The target is the very short patch repair endonuclease from Pseudomonadota.

Target sequence: MGMNRSENMRRIRSKNTAPEMAVRRLAHGLGYRYRLHRKDIPGKPDLVFPGRRKVIFIHGCFWHQHPGCREGRPPKSNAAYWLPKLERNIERDKAALAQLAAARWEVLVIWECETKNHEATRQALLDFLGPPHLAGKGQ

Starting minibinder: MSWLTMVLYVANPTRASYEAAIRRIEAMLRELEREARRTDTLEGRVKIAEQRKALQHAKFQLRIKIAEMQ

Folding the sequences together gives this model.
């Protein structure tokens, strides 16, 4: 809700449709505690689980070039403008993974097109993070 | 990517076959975690991290396949 340029009257949005919000809601509903975009964590992951030493990236399929995905296809037009930008993103992703590996963080990537499958996403969180910790419930 | 293709391939696509592939991936991830603890070079840790990242996503892909069967 803080993006004033993008959030103006360009389009009608339904609530809670952003891929990041969908994953955050699922993680919260399962009982996980997480931190948002910490500047000291390589790659600025979308979710950080410090006690588990795990991070989750939620990648836009076009910007991060999701293999085998319709929305991740390289652009057919204006390639001189787009291809250098996309290549820089891929290089940043690779560099971030190396830095995270050096610091012993475990990484899960969830692509935005995958977040539409709520049950599979829910199971992927349980698989990756392990059992939720009861301390976050206060009981 | 032939090992990922082999992991995702099942001759009879059943829920049980996909769940067995998930269990195999989980065993592979545990072994890679142990290997990462023993690895003392940055290049080795990065290679293992790439493998673990690919396996985590392959497991998610199998979860998607299971969900699509329902």
């Amino acid at each position: 809700m803080g993006m004033n340029r993008s959030e103006n009257m360009r389009r009608i949005r339904s609530k809670n449709t952003a891929p990041e919000m969908a994953v955050r809601r699922l993680a919260h509903g399962l009982g996980y505690r997480y931190r948002l975009h910490r500047k000291d964590i390589p790659g600025k992951p979308d979710l950080v689980f410090p006690g588990r030493r795990k991070v989750i990236f939620i990648h836009g399929c076009f910007w991060h070039q999701h293999p085998g995905c319709r929305e991740g296809r390289p652009p057919k037009s204006n390639a001189a403008y787009w291809l250098p930008k996309l290549e820089r993103n891929i290089e940043r992703d690779k560099a971030a993974l190396a830095q995270l590996a050096a610091a012993r963080w475990e990484v899960l990537v969830i692509w935005e097109c995958e977040t539409k499958n709520h049950e599979a996403t829910r199971q992927a969180l349980l698989d990756f993070l392990g059992p939720p910790h009861l301390a976050g419930k206060g009981q | 990517m032939s090992w990922l293709t082999m992991v995702l391939y099942v001759a009879n696509p059943t829920r049980a076959s996909y769940e067995a592939a998930i269990r195999r991936i989980e065993a592979m991830l545990r072994e890679l975690e142990r290997e990462a603890r023993r690895t003392d070079t940055l290049e080795g840790r990065v290679k293992i991290a790439e493998q673990r990242k690919a396996l985590q996503h392959a497991k998610f892909q199998l979860r998607i396949k299971i969900a699509e069967m329902q």

All structures and binding effects here were computed, and experiments might show something different.

## Variant 1: Q56M, F60Y, A67I

All three mutations lay on the binder's third helix. Gln56 rested against the target's Phe128, Phe60 sat among target residues Ile110, Glu114, Ala120, Thr121 and Ala124, and Ala67 grazed Asn117 and Ala120. Versus the parent (the best design so far, here the starting one), this variant was predicted to be a much weaker binder.

Tyr60 kept those neighbors and added hydrogen bonds to Thr121 and the Glu114 backbone, while Met56 and Ile67 both widened their contacts. However, the binder's His57 no longer lay against Glu114, nor its Arg63 against Ala120. The added bulk may have disturbed the fit, though no single mutation could be blamed.

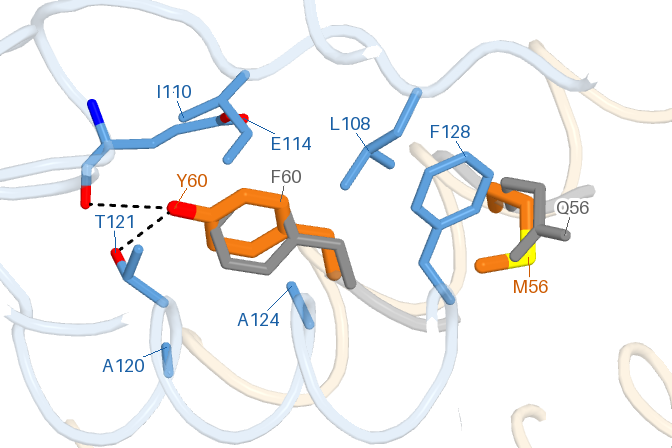
F60Y and Q56M near target Ile110, Glu114, Thr121 and Phe128, with old side chains in gray, new ones in orange and target residues in blue. Each close-up shows one of several predicted models, with close polar atoms joined by dashes; some don't hold up in repeat predictions, and the text doesn't count them.

## Variant 2: I64S

The binder's Ile64, a helical turn beyond Phe60, leaned on the target's Glu114 and Ala120. Predicted binding by the I64S variant trailed far behind that of the parent.

Ser64 only brushed Asn117 and Ala120, and the binder's Gln56 lost touch with Phe128. A small polar side chain presumably could not cover the surface that isoleucine had buried.

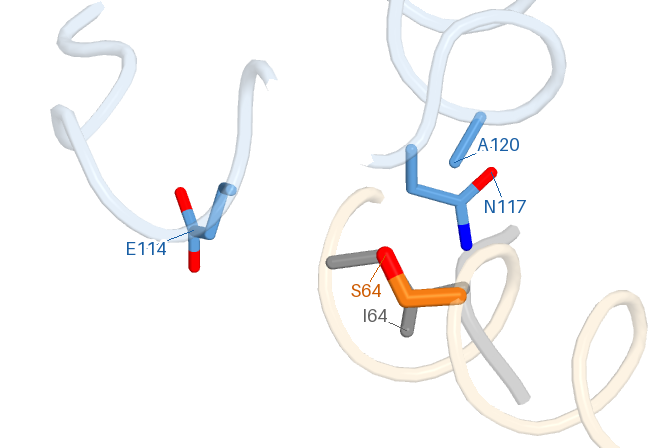
I64S with target Glu114, Asn117 and Ala120.

## Variant 3: R45F, Q56I, R63D

The binder's Arg45 sat near a like charge, the target's Arg104. Gln56 touched Phe128, and Arg63 lay across Ala120 and Gln123 while forming a salt bridge with Asp127. With these mutations, the binder was expected to bind far less avidly than the parent.

No reliable bound structure emerged. Replacing that salt bridge with two facing carboxylates is a plausible cause, although the other mutations may have contributed.

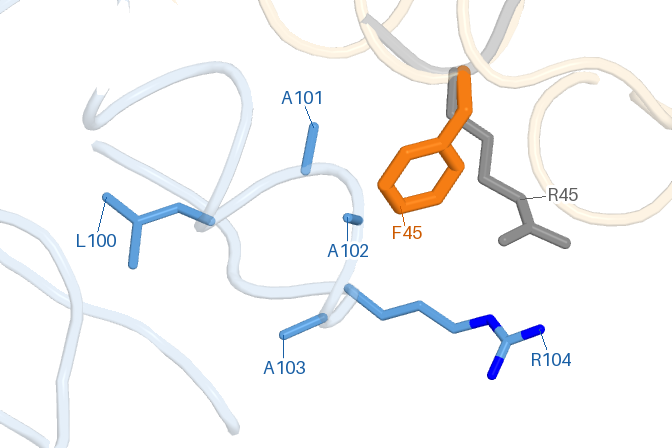
R45F near target Ala101 and Arg104, with the variant superimposed on the parent's pose.

## Variant 4: H57K, F60H, I64Y

The binder's His57 lay against the target's Trp111 and Glu114 and hydrogen-bonded to the latter. Phe60 and Ile64 shared the adjoining surface around Glu114 and Ala120. With all three replaced, the modelled hold on the target loosened sharply.

The variant could not be placed with confidence. Three successive turns of the helix had changed in shape and polarity, so their effects could not be separated.

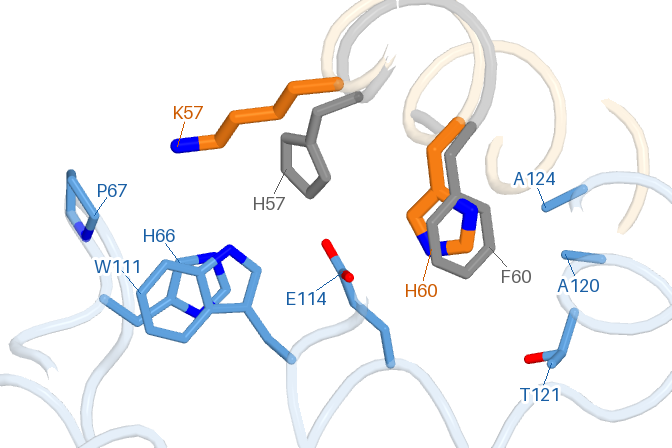
F60H and H57K near target Trp111, Glu114 and Ala124, overlaid on the parent's pose.

## Variant 5: L42F, F60W, I64G

The binder's Leu42 touched the target's Ala102 at one end of the interface, while Phe60 and Ile64 covered Ala120 and its surroundings toward the other. Versus the parent, this variant was predicted to be much the weaker binder.

Its position on the target was uncertain. Tryptophan may have been too large for the Phe60 site, and glycine both removes a side chain and tends to destabilize a helix.

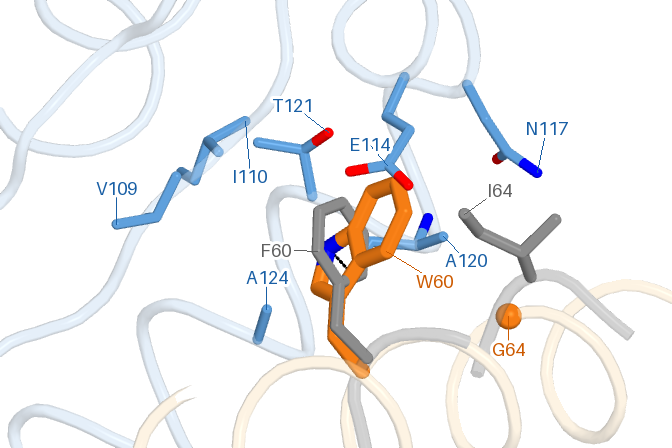
F60W and I64G with target Ile110, Glu114, Ala120 and Ala124.

## Variant 6: R63Y

The binder's Arg63 stretched over the target's Ala120 and Gln123 to pair with Asp127. Computed binding by the R63Y variant plainly trailed that of the parent.

Tyr63 covered the same residues but offered Asp127 a neutral hydrogen bond in place of the salt bridge. The binder also seemed to shift: its Ala36 and Thr39 gained backbone hydrogen bonds to the target's Arg104, while its His57 no longer rested on Trp111 and Glu114. The positive charge probably mattered as well as the coverage.

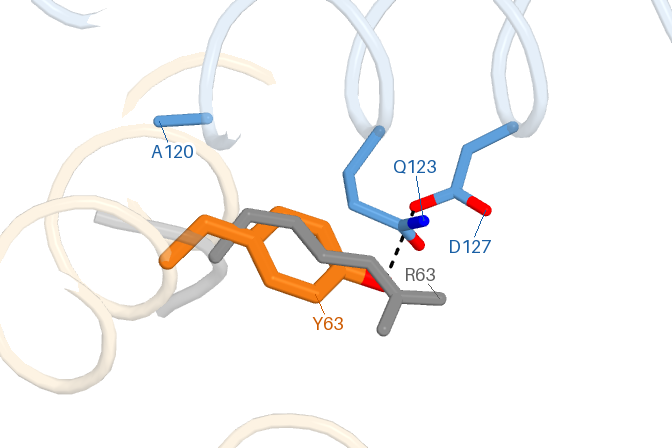
R63Y with target Ala120, Gln123 and Asp127.

## Variant 7: V46I

The binder's Val46 made a small hydrophobic contact with the target's Ala98. The V46I variant was expected to bind about as avidly as the parent.

Ile46 met the same alanine, and the binder's Ala49 picked up Ala101. There was apparently room for an extra carbon but little to gain from it, and the mutation was not kept.

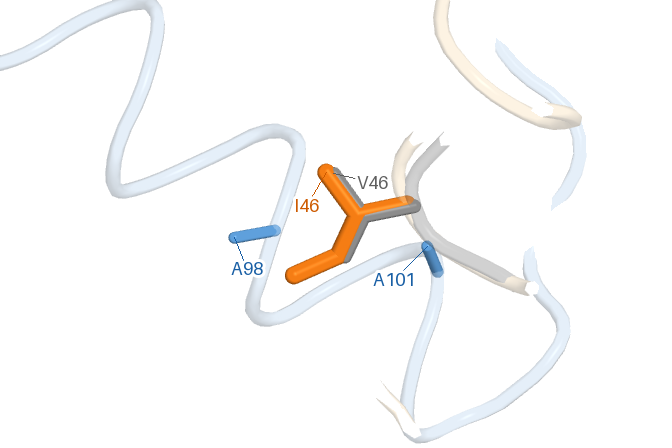
V46I with target Ala98 and Ala101.

## Variant 8: F60H

Here the binder's Phe60 alone was changed, in its site among the target's Ile110, Glu114, Ala120, Thr121 and Ala124. With histidine there, the predicted hold on the target weakened drastically.

No convincing complex was obtained. Histidine is also a flat ring, but it is smaller and more polar, and it probably suited this largely nonpolar site poorly. This mutation alone could have accounted for variant 4.

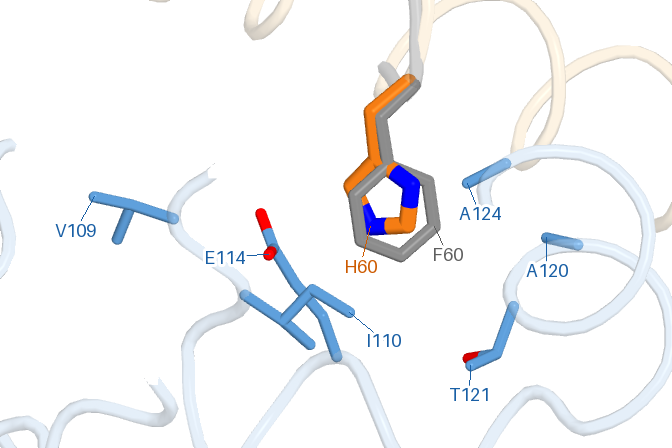
F60H among target Ile110, Ala120, Thr121 and Ala124, superimposed on the parent's pose.

## Variant 9: V46Q, H57V, R63N

The binder's Val46 touched the target's Ala98, His57 engaged Trp111 and Glu114, and Arg63 paired with Asp127. Against the parent, this variant was predicted to be a far weaker binder.

The binding mode was left unresolved. Valine cannot make the histidine's hydrogen bond, asparagine cannot form a salt bridge, and glutamine is a polar partner for an alanine, so several losses may have added up.

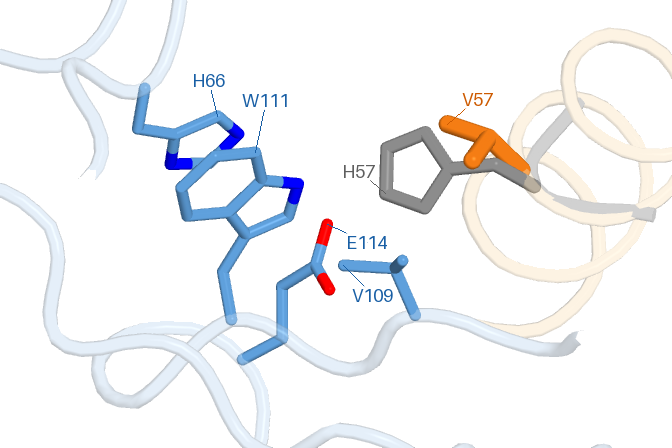
H57V near target Trp111 and Glu114, overlaid on the parent's pose.

## Variant 10: K59E

The binder's Lys59 lay against the target's Asp127. Modelled binding by the K59E variant fell far short of the parent's.

The reversal left no trustworthy bound structure. Glutamate would face Asp127, which already had the binder's Glu26 nearby, so charge repulsion was the likely reason.

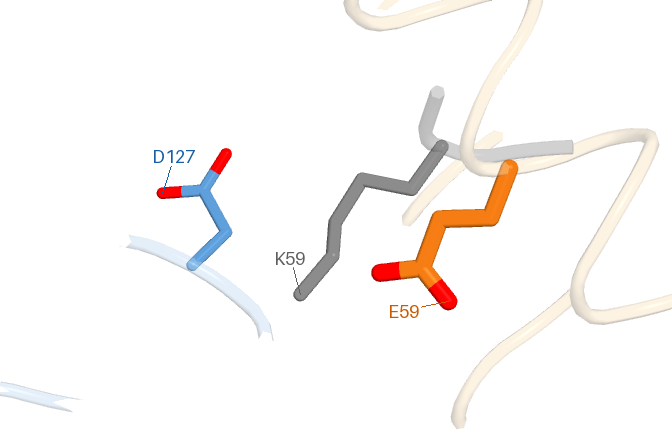
K59E with target Asp127.

## Variant 11: Q56R

The binder's Gln56 rested on the target's Phe128. The binder with Q56R was expected to bind more avidly than the parent.

Arg56 kept that contact and reached a target strand, forming a salt bridge with Glu106 and a hydrogen bond to the Val107 backbone. The binder's Lys59 also gained a salt bridge with Asp127, and its Arg45 came against Arg104. A long side chain able to both cover the ring and donate hydrogen bonds seemed to suit the site. This variant became the parent.

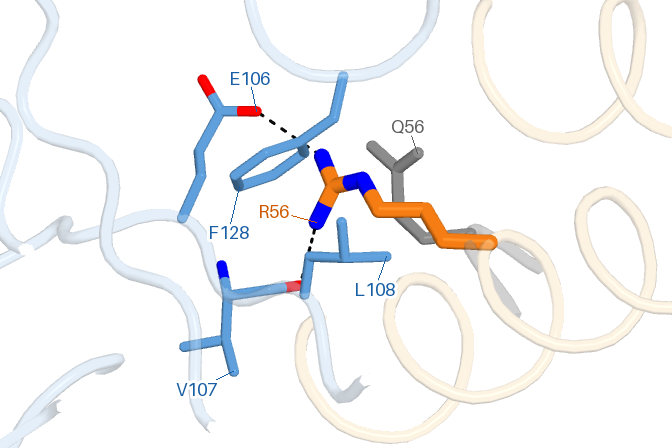
Q56R with target Glu106, Val107 and Phe128.

## Variant 12: R45Q, H57N, R63K

In the new parent, Arg45 lay against the target's Arg104, His57 engaged Trp111 and Glu114, and Arg63 bridged to Asp127. With these three mutations, the computed hold on the target slackened greatly.

All three replacements made only glancing contacts. Asn57 lost the hydrogen bond to Glu114, and Lys63, despite its charge, lost the salt bridge and merely skimmed Gln123. The substitutions looked mild, but together they probably lacked the reach and surface of the originals.

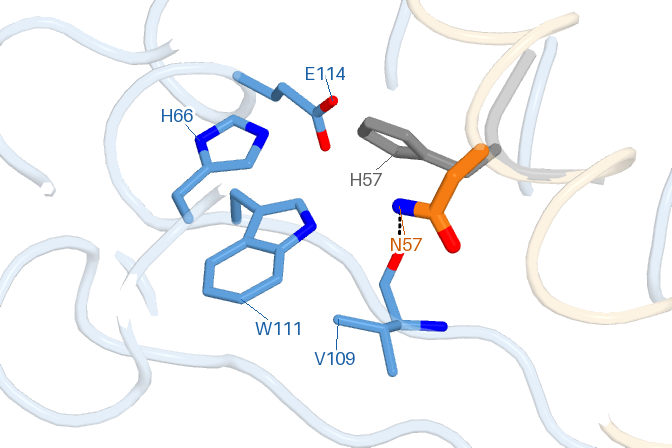
H57N with target Val109, Trp111 and Glu114.

## Variant 13: E50K, K59R, F60Y

The binder's Glu50 touched the target's Leu97, Lys59 paired with Asp127, and Phe60 occupied its site beside Ile110 and Ala124. Versus the parent, this variant was predicted to bind much more weakly.

It could not be positioned reliably. F60Y had also appeared in variant 1, which cast suspicion on the added hydroxyl, but the charge reversal at position 50 was another candidate.

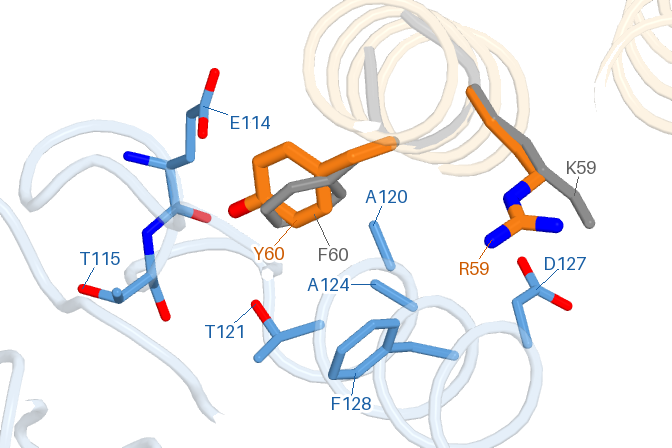
F60Y and K59R near target Thr121, Ala124 and Asp127, superimposed on the parent's pose.

## Variant 14: H57Y, F60H, R63F

The binder's His57, Phe60 and Arg63 together spanned the target from Trp111 and Glu114 across Ala120 to Asp127. Predicted binding by this variant lagged far behind that of the parent.

No dependable pose was found. F60H had been damaging alone and Phe63 could not form a salt bridge, so little could be concluded about Tyr57.

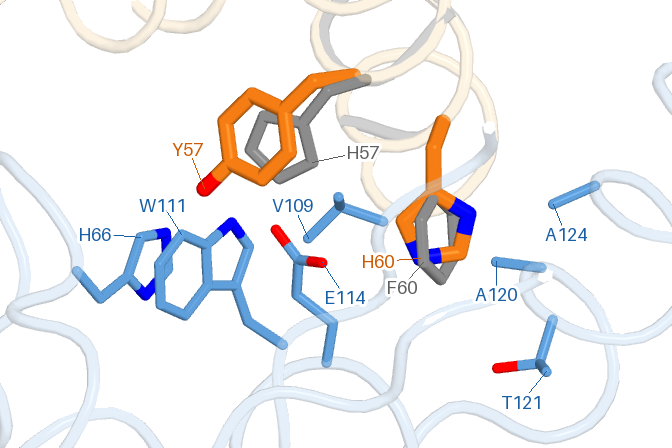
F60H and H57Y near target Trp111, Glu114 and Ala120, overlaid on the parent's pose.

## Variant 15: V7L, K59R, A67S

Val7, in the binder's first helix, had no steady contact with the target. Lys59 paired with the target's Asp127, and Ala67 grazed Asn117 and Ala120. With these mutations, the binder was expected to bind more avidly than the parent.

Arg59 preserved the salt bridge, and Ser67 added a hydrogen bond to Asn117 in a target loop. Leu7 still made no steady contact, and the binder's Arg45 eased away from Arg104. The new hydrogen bond was an appealing explanation, but it was not tested alone. All three mutations were carried forward.

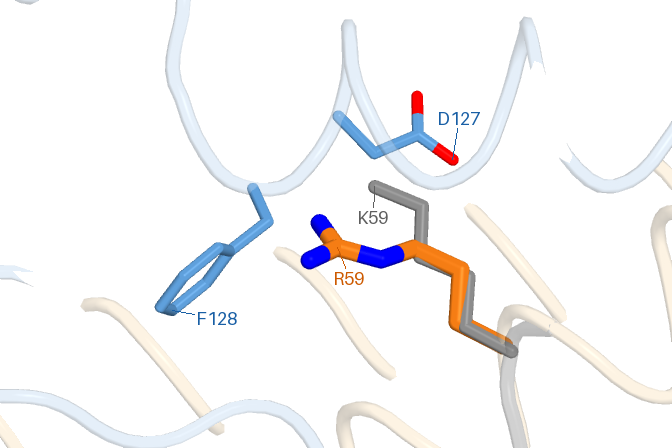
K59R with target Asp127 and Phe128.

## Variant 16: S17Q, K53R, R56H

Ser17, in the binder's second helix, had no lasting target contact. Lys53 lay on the target's Leu97 and Val109, and Arg56 engaged Glu106, the Val107 backbone and Phe128. With these mutations present, the modelled hold on the target tightened.

His56 fitted against Glu106 and Phe128, hydrogen-bonding to the glutamate, so a salt bridge was apparently not essential here. Arg53 kept Leu97 and traded Val109 for Val107, while Gln17 stayed off the interface. Elsewhere, the binder's Ala49 switched from Leu97 to Ala101, Glu50 left Leu97, and Gln61 lost a hydrogen bond to Glu114. These exchanges did not clearly explain the gain. The variant became the parent.

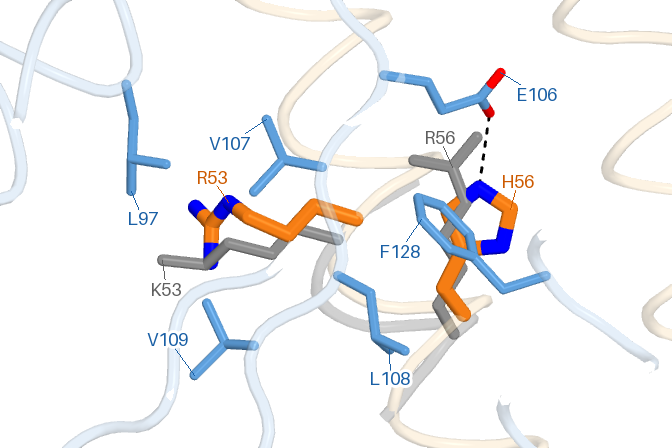
R56H and K53R with target Leu97, Glu106, Val107 and Phe128.

## Variant 17: S67T

The binder's Ser67 hydrogen-bonded to the target's Asn117. Versus the parent, the S67T variant was predicted to be an about equally good binder.

Thr67 kept the bond and added contacts with Glu119 and Ala120. The extra methyl group seemed to contribute little, and serine was retained.

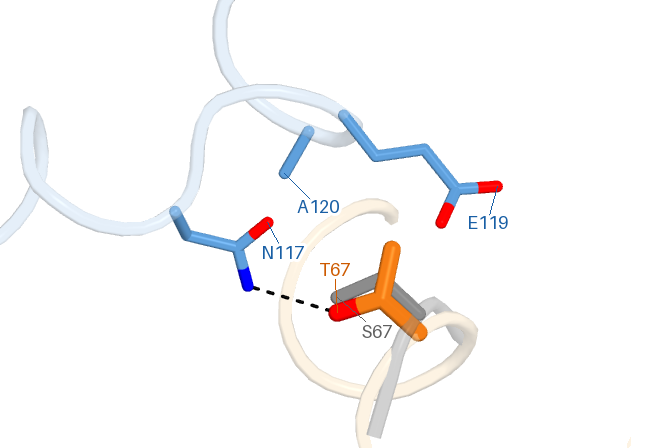
S67T with target Asn117, Glu119 and Ala120.

## What the target wants

The best design was variant 16, which differed from the start by V7L, S17Q, K53R, Q56H, K59R and A67S. It had a confidently modelled interface and was predicted to bind far better than the starting design.

Final sequence: MSWLTMLLYVANPTRAQYEAAIRRIEAMLRELEREARRTDTLEGRVKIAEQRRALHHARFQLRIKISEMQ

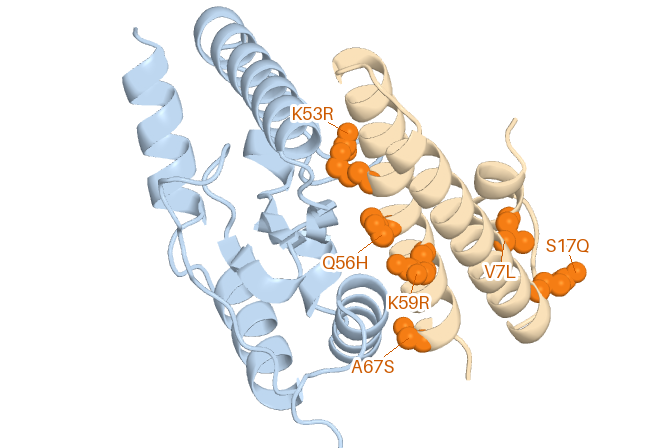
The whole final complex, with the target in pale blue, the binder in pale orange and side chains that differ from the start as orange spheres.

The binder's third helix carried the interface. The predictions favored a hydrophobic center, with Phe60 against the target's Ile110, Ala120, Thr121 and Ala124 and Ile64 beside it. They also favored keeping His57 at Trp111 and Glu114, although it was never mutated alone.

Around that center, the preferred side chains complemented the target's polar groups: positive charges at binder positions 59 and 63 facing Asp127, and arginine or histidine at 56 to reach Glu106 while covering Phe128. A small hydroxyl side chain at 67 could bond to Asn117, and valine or isoleucine served equally at 46.

The predictions argued against a polar ring at 60, a small polar residue at 64, an acid at 59 and the loss of arginine at 63. Larger rings at 60 appeared only in combinations, all of which fared badly. Extra contacts alone did not ensure better predicted binding, and every gain left His57, Phe60, Arg63 and Ile64 in place.